# Substitutions in a minibinder against a transposase

The target, an IS200/IS605 family transposase from Sediminibacterium: MPQSAVYLHFVWSTKYRVPILSTSIRYQLLEHMRKNAASKNIHIICINGYVDHLHCLVQLKSGQTIDKIMMLIKGESAHWFNLQDFGVKLEWQSEYFVCSVCQSNLIQIKNYIFNQEKHHAKMTSEEELKLLLKRHRLSY

The starting binder, 84 residues long: QIFDDYELIYDETVGGVRVRAFKTPEGYALMVLELLSSKKYFYALVRGNKSKLYPAKKPSEEEIEEVVEVFEEVKKIVREILRQ

The predicted pose of the binder on its target:
């Protein structure tokens, strides 16, 4: 059984960044996503977000690909959400951000993801994504 | 109960569109516009004199025109409510 120390930080938003993920809806969605990912052998280390976007830290296992993980998490979660009769429909933005996380930064990234509500008291999700892209020398 | 953090400030059906508007803690409105004939959802954000309407997945031109007409009418009401 291969051992894997490959960690990925994913960030994605609702389509148009519509702020439909209020507190109760968001926590129900996050709990569902954790359970569903576990059933598909996807190791979510942590997942959190705010009203219009989510962050997810994943330990990648042998035989998994970046695109497949996002397809399984995003597609199923939108489908599940739309069956819950919340009174709104969820559609995710098709594009997502992903970067690798080295072992020494895991705690820092976990804390960042845990504190999303606090971070977005000061910063929009668009501003956050721009900073992430700049940090990794990527363009819009 | 749709949004525990937001205040429902408008809920009416205008023509063939059910419009719900929710005031966020930041003071702007999130509008949910459901086109009843096709069960397609449009969203809008209204803040002060600025507004933006976001289309549903693959709407027809007729569906867009119908929702835009209702949005332009109702956003005036929503703006007045937000001024309170």
């Amino acid at each position: 059984m291969p051992q894997s120390a490959v960690y990925l930080h994913f960030v994605w938003s609702t389509k148009y960044r519509v702020p439909i993920l209020s507190t109760s809806i968001r926590y129900q969605l996050l709990e569902h996503m954790r359970k569903n990912a576990a059933s598909k052998n996807i190791h979510i280390i942590c997942i959190n977000g705010y009203v219009d976007h989510l962050h997810c830290l994943v330990q990648l296992k042998s035989g998994q690909t970046i695109d497949k993980i996002m397809m399984l998490i995003k597609g199923e979660s939108a489908h599940w959400f739309n069956l819950q009769d919340f009174g709104v429909k969820l559609e995710w933005q098709s594009e997502y951000f992903v970067c690798s996380v080295c072992q020494s930064n895991l705690i820092q990234i976990k804390n960042y993801i845990f504190n999303q509500e606090k971070h977005h008291a000061k910063m929009t999700s668009e501003e956050e994504l721009k900073l992430l892209l700049k940090r990794h020398r990527l363009s819009y | 109960q749709i949004f525990d953090d937001y205040e429902l400030i408008y809920d009416e059906t205008v023509g063939g569109v059910r419009v719900r508007a929710f005031k966020t803690p930041e003071g702007y409105a999130l509008m949910v516009l459901e086109l009843l004939s096709s069960k397609k959802y449009f969203y809008a954000l209204v803040r002060g004199n600025k507004s933006k309407l976001y289309p549903a997945k693959k709407p027809s031109e007729e569906e867009i025109e119908e929702v835009v007409e209702v949005f332009e009418e109702v956003k005036k009401i929503v703006r007045e409510i937000l001024r309170q």

The binder starts out across two stretches of the target, Tyr16 to Ile25 and Phe86 to Lys89. Its Phe3 touches both, its Asp4 and Asp5 hydrogen-bond where a target helix begins at Thr23, and its strands cover the neighboring loops.

All structures and effects described here are a model's predictions, unverified by experiment. Each round alters the best binder so far, called the parent.

## Glutamate in place of Asp5, alanine in place of Arg20

Does this pair weaken or strengthen predicted binding? It weakens it greatly. In the parent, loop residue Asp5 hydrogen-bonds to target Thr23, and strand residue Arg20 to the backbone of target Gly87. The variant cannot be placed reliably on the target, so neither substitution can be singled out.

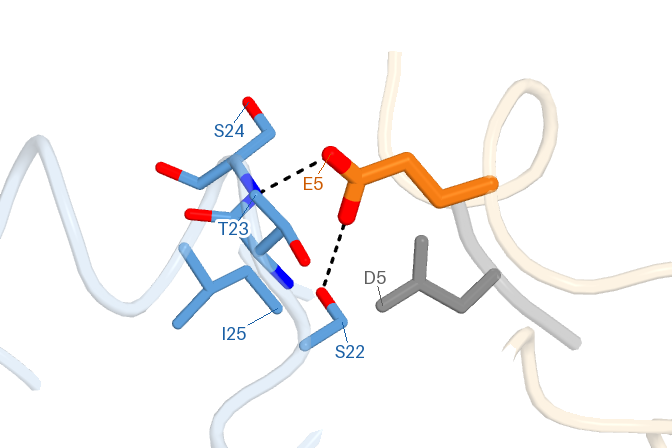
Glutamate (new, orange) in place of Asp5 (old, gray), with target Ser22 to Ile25 in blue. Dashes in these pictures mark polar contacts in a single prediction; the discussion ignores those that don't recur across predictions.

## Threonine in place of Ile2

What does threonine here do to the modelled strength of the complex? It strengthens it. This smaller, more polar loop residue gives up target Phe86 but keeps Gly87 and Val88, while binder Tyr43 gains contact with target Val88. Perhaps less bulk lets the nearby strand settle closer. This becomes the parent.

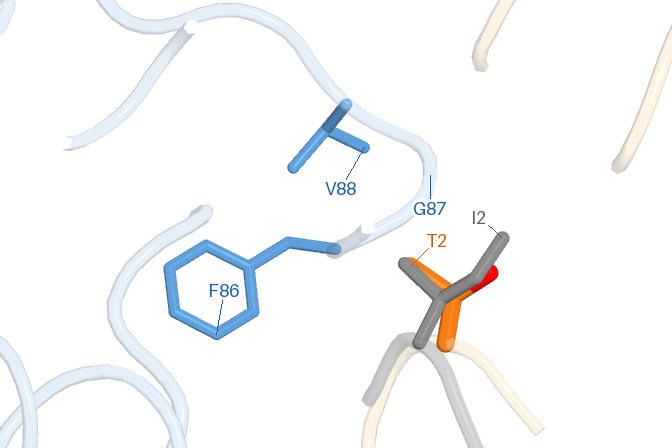
Threonine in place of Ile2, beside target Phe86, Gly87 and Val88.

## Proline in place of Thr2, glutamate in place of Lys50

Is the binder with this pair predicted to bind more weakly or more strongly? More weakly. Proline keeps target Val88 but loses Gly87, and binder Tyr41 and Tyr43 lose packing on that same loop. Binder position 50, on a strand, makes no lasting contact either way.

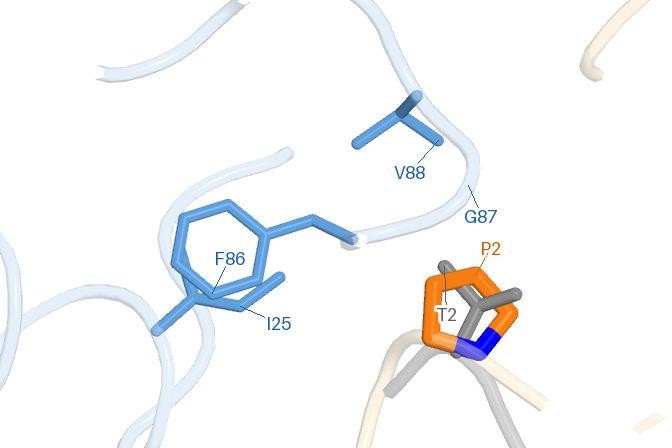
Proline in place of Thr2, with target Ile25 and Phe86 to Val88.

## Proline in place of Thr2, aspartate in place of Lys57

Do these substitutions hurt computed binding? Yes, badly. Proline again loses target Gly87. In a binder loop, Lys57 only grazes target Glu91; aspartate forms a salt bridge with target Lys89 but brings a negative charge near Glu91. Repulsion may outweigh the bridge, though other contacts also rearrange.

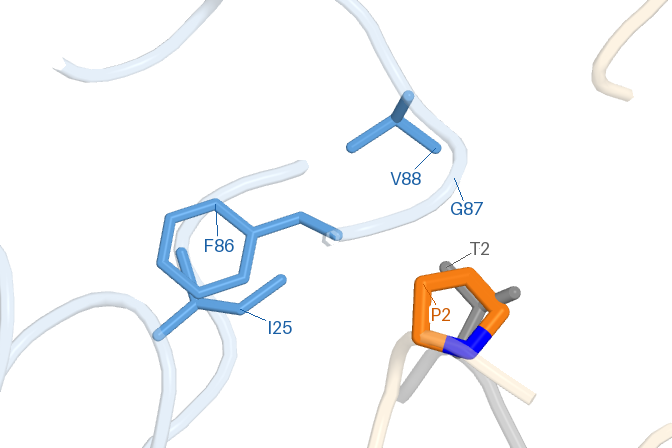
Proline in place of Thr2, near target Ile25 and Phe86 to Val88.

## Proline in place of Thr2

True or false: proline alone is expected to favor binding over the parent. False; it disfavors it. Position 2 loses target Gly87, and binder Tyr43 loses target Val88. Since this drop is milder than the previous one, aspartate at binder position 57 probably carries its own cost.

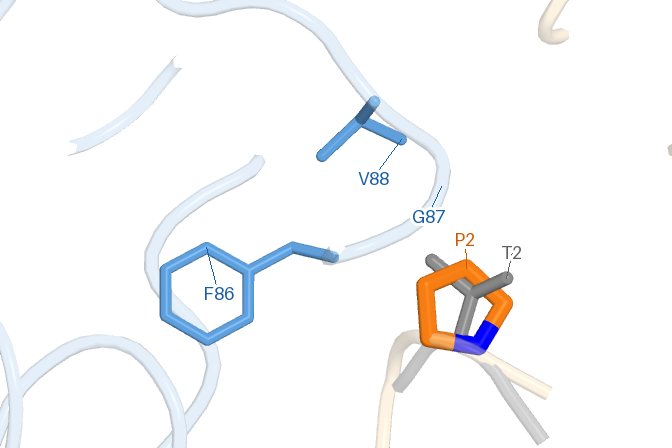
Proline in place of Thr2, beside target Phe86 to Val88.

## Isoleucine in place of Phe3, methionine in place of Tyr6

Do these loop substitutions weaken or strengthen modelled binding? They weaken it sharply. The Phe3 ring nestles among target Ile20, Ser22, Ile25 and Val88, whereas isoleucine just brushes Ser24 and Ile25. Methionine rests against target Ser22 and Ile25 but lacks tyrosine's hydroxyl, and the hydrogen bond to target Pro19 disappears. The whole binder shifts.

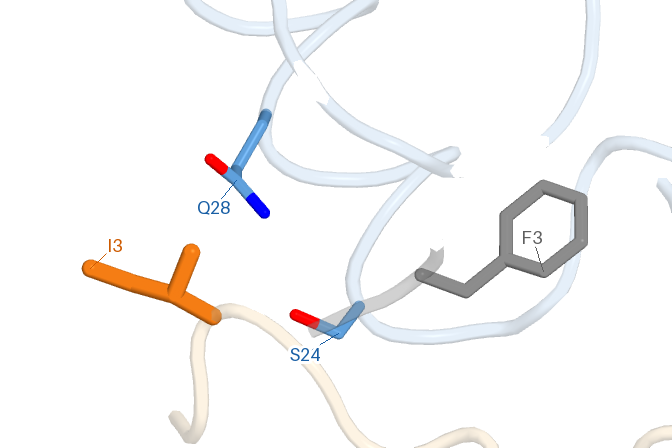
Isoleucine in place of Phe3, near target Ser24 and Gln28, with the old binder overlaid on the new pose.

## Leucine in place of Glu26, methionine in place of Ala56

What does this pair do to the complex's predicted strength? It increases it. Neither original loop residue holds a steady contact. Leucine now lies against target Tyr50 and Val51, and methionine reaches target Tyr16 and Glu91. Binder Tyr6 gains packing, while Asp5, Tyr54 and Pro55 lose some.

Burying more nonpolar surface plausibly explains the gain, though the credit cannot be divided. Both substitutions join Thr2 in the new parent.

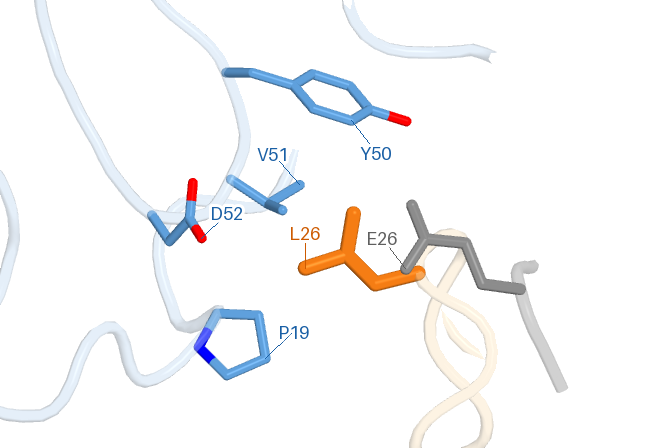
Leucine in place of Glu26, near target Pro19, Tyr50, Val51 and Asp52, with the old binder overlaid on the new pose.

## Proline in place of Thr2, aspartate in place of Ser37

Is computed binding weaker or stronger with these two? Weaker. Threonine in this parent touches only target Gly87, while proline adds Val88, and binder Tyr41 gains a hydrogen bond to target Gly87. Binder loop position 37 stays out of steady contact. These contacts do not explain the decline.

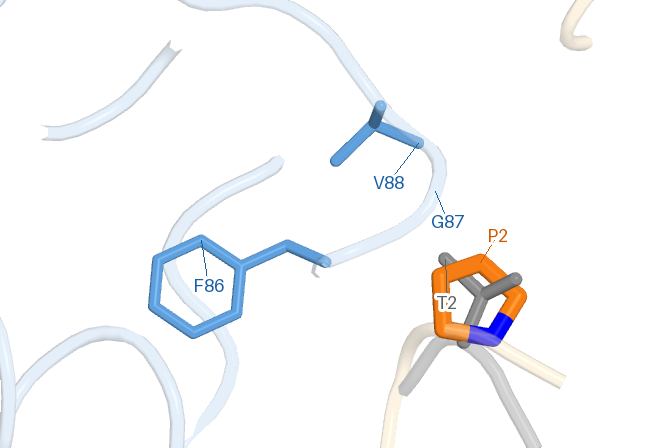
Proline in place of Thr2, with target Phe86 to Val88.

## Proline in place of Asp5

Does proline here hurt predicted binding? Yes, severely. Aspartate hydrogen-bonds to both the backbone and side chain of target Thr23, and its negative charge suits the start of a helix. Proline cannot replace those bonds and only skims Thr23. Binder Thr2 and Phe3 lose packing too.

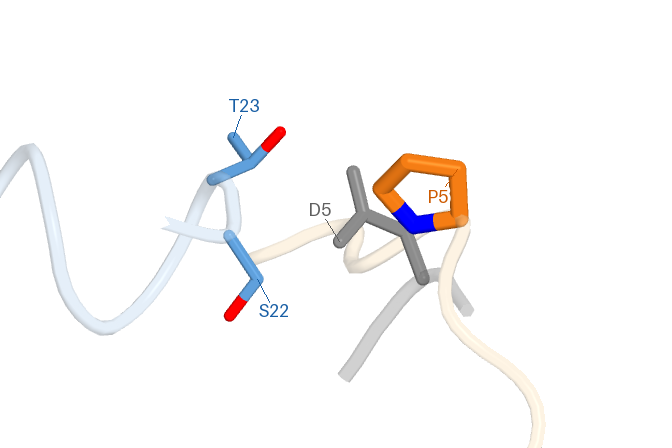
Proline in place of Asp5, beside target Ser22 and Thr23.

## Proline in place of Thr2, on the current parent

True or false: proline by itself favors modelled binding in this background. False; it disfavors it, despite touching target Val88 as well as Gly87. Proline's rigid ring and missing backbone NH may suit this loop poorly, which would fit every round that includes it.

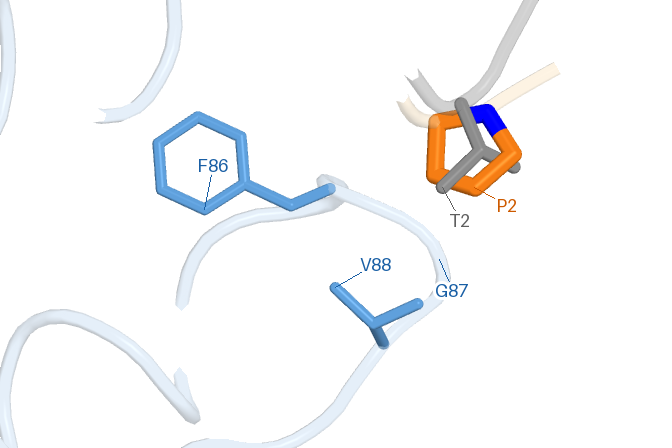
Proline in place of Thr2, near target Phe86 to Val88.

## Arginine in place of Asp5

Is arginine expected to weaken or strengthen binding? To weaken it, by a wide margin. The long, positive side chain loses the hydrogen bonds to target Thr23 and merely grazes Ser24. Binder Asp4 also loses its bond to target Ser22. As with proline, the likely problem is the absence of a short hydrogen-bond acceptor.

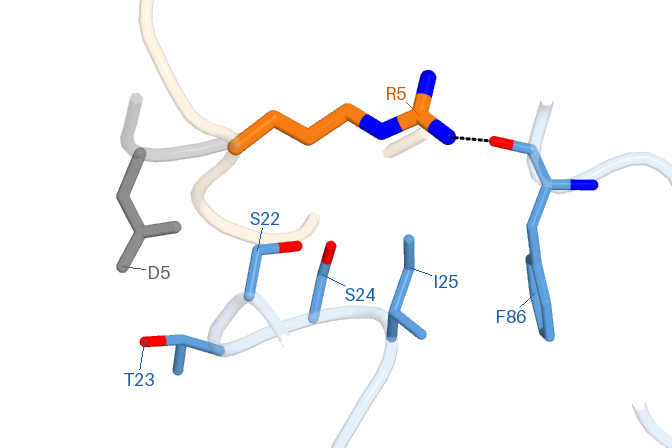
Arginine in place of Asp5, with target Ser22 to Ile25 and Phe86.

## Arginine in place of Glu34, glutamate in place of Asn49

What do these charge changes do to the complex's computed strength? Nothing notable. Binder positions 34, on a strand, and 49, in a loop, have no lasting target contact before or after. The parent stays.

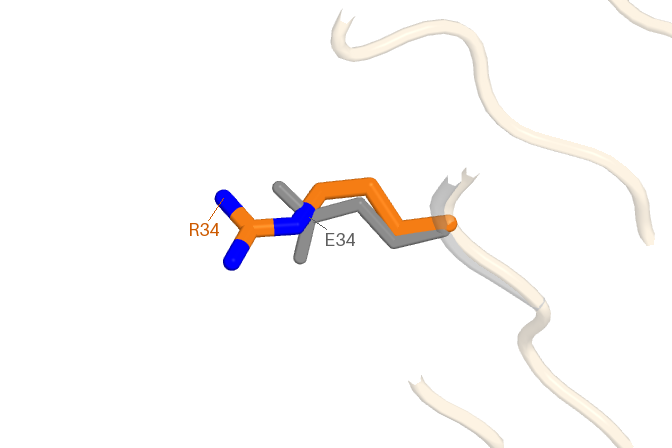
Arginine in place of Glu34, with no target residue close enough to draw.

## Valine in place of Thr13, glutamate in place of Arg47

Weaker or stronger: predicted binding with this pair? Neither. Both strand positions remain out of steady contact with the target, which probably explains the indifference. Neither substitution is kept.

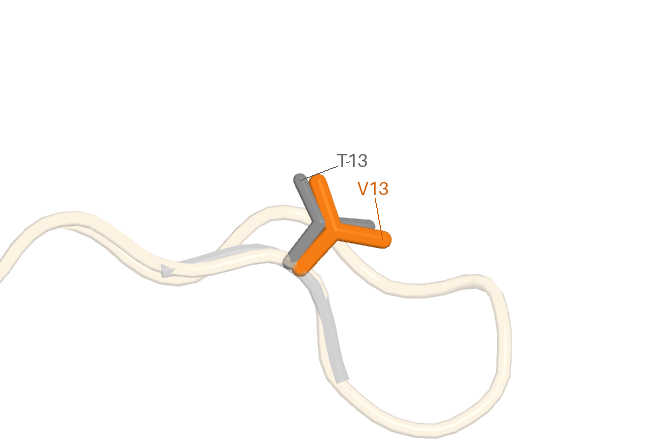
Valine in place of Thr13, with no target residue in range.

## Glycine in place of Ala44 and of Lys57

Do the glycines hurt modelled binding? No, it is essentially unchanged. Gly57 trades lysine's glancing touch on target Glu91 for a backbone hydrogen bond. Binder strand position 44 has no steady contact either way, but its neighbor Leu45 loses target Pro19. The parent is retained.

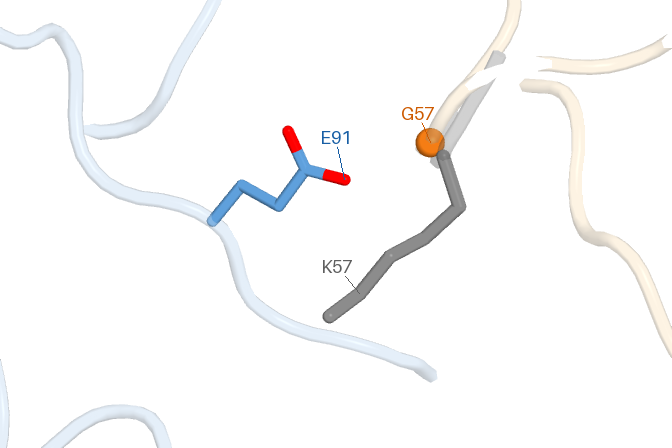
Glycine in place of Lys57, beside target Glu91.

## Isoleucine in place of Phe3, histidine in place of Lys57

True or false: this pair is predicted to favor binding. False; it disfavors it. Of the ring's target partners, isoleucine keeps only Val88, and binder Asp4 loses its bonds to the backbone of target Thr23 and Ser24. Histidine leans on target Lys89 instead of brushing Glu91. The lost ring is the likelier cause, but it is never tested alone.

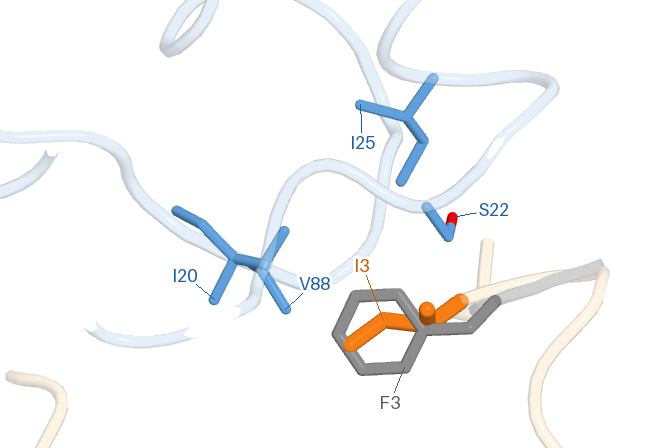
Isoleucine in place of Phe3, with target Ile20, Ser22, Ile25 and Val88.

## Glycine in place of Lys57, threonine in place of Ser60

Do these substitutions weaken or strengthen computed binding? Neither; it holds steady, and the parent stays. Gly57 again makes a backbone hydrogen bond to target Glu91, apparently with little net benefit. Binder loop position 60 has no lasting contact with either side chain.

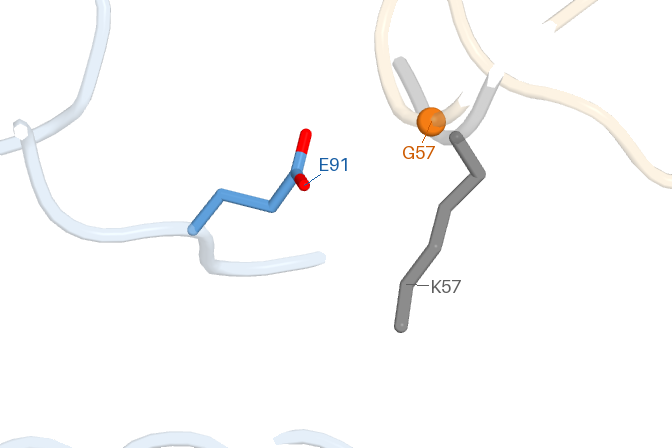
Glycine in place of Lys57, near target Glu91.

## What this target wants from a binder

The best design carries threonine in place of Ile2, leucine in place of Glu26 and methionine in place of Ala56. It is predicted to bind far better than the start, with a confidently modelled interface.

Its sequence: QTFDDYELIYDETVGGVRVRAFKTPLGYALMVLELLSSKKYFYALVRGNKSKLYPMKKPSEEEIEEVVEVFEEVKKIVREILRQ

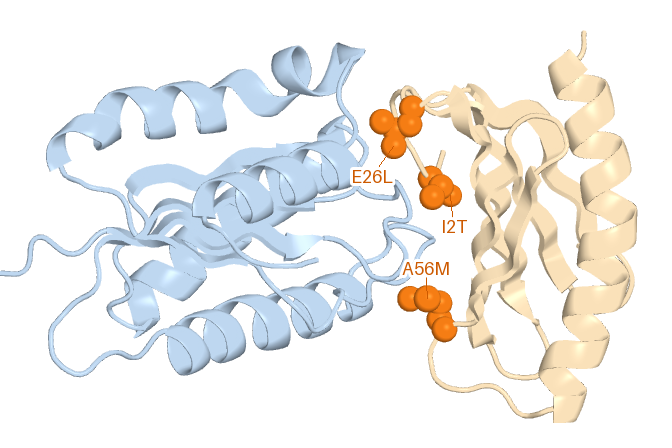
The final complex, with the target pale blue, the binder pale orange and the substituted side chains as orange spheres.

The predictions favor a binder whose opening loop grips the start of the target helix: short, acidic Asp4 and Asp5 for hydrogen bonds, aromatic Phe3 between target Ile20, Ile25 and Val88, and Tyr6 bonding to the backbone of target Pro19. At binder position 2, threonine is preferred to isoleucine.

On the binder's strands, Leu30, Val32, Tyr41, Tyr43, Leu45 and Tyr54 lay nonpolar and aromatic surface over the target's loops, and Arg20 bonds to target Gly87, though none is varied alone. The predictions also favor the hydrophobic pair Leu26 and Met56, which reach target Tyr50 and Val51, and Tyr16 and Glu91, respectively.

They argue against proline at binder position 2, proline or arginine at 5 and, less directly, isoleucine at 3 and aspartate at 57. Substitutions that stay clear of the target bring no predicted gain.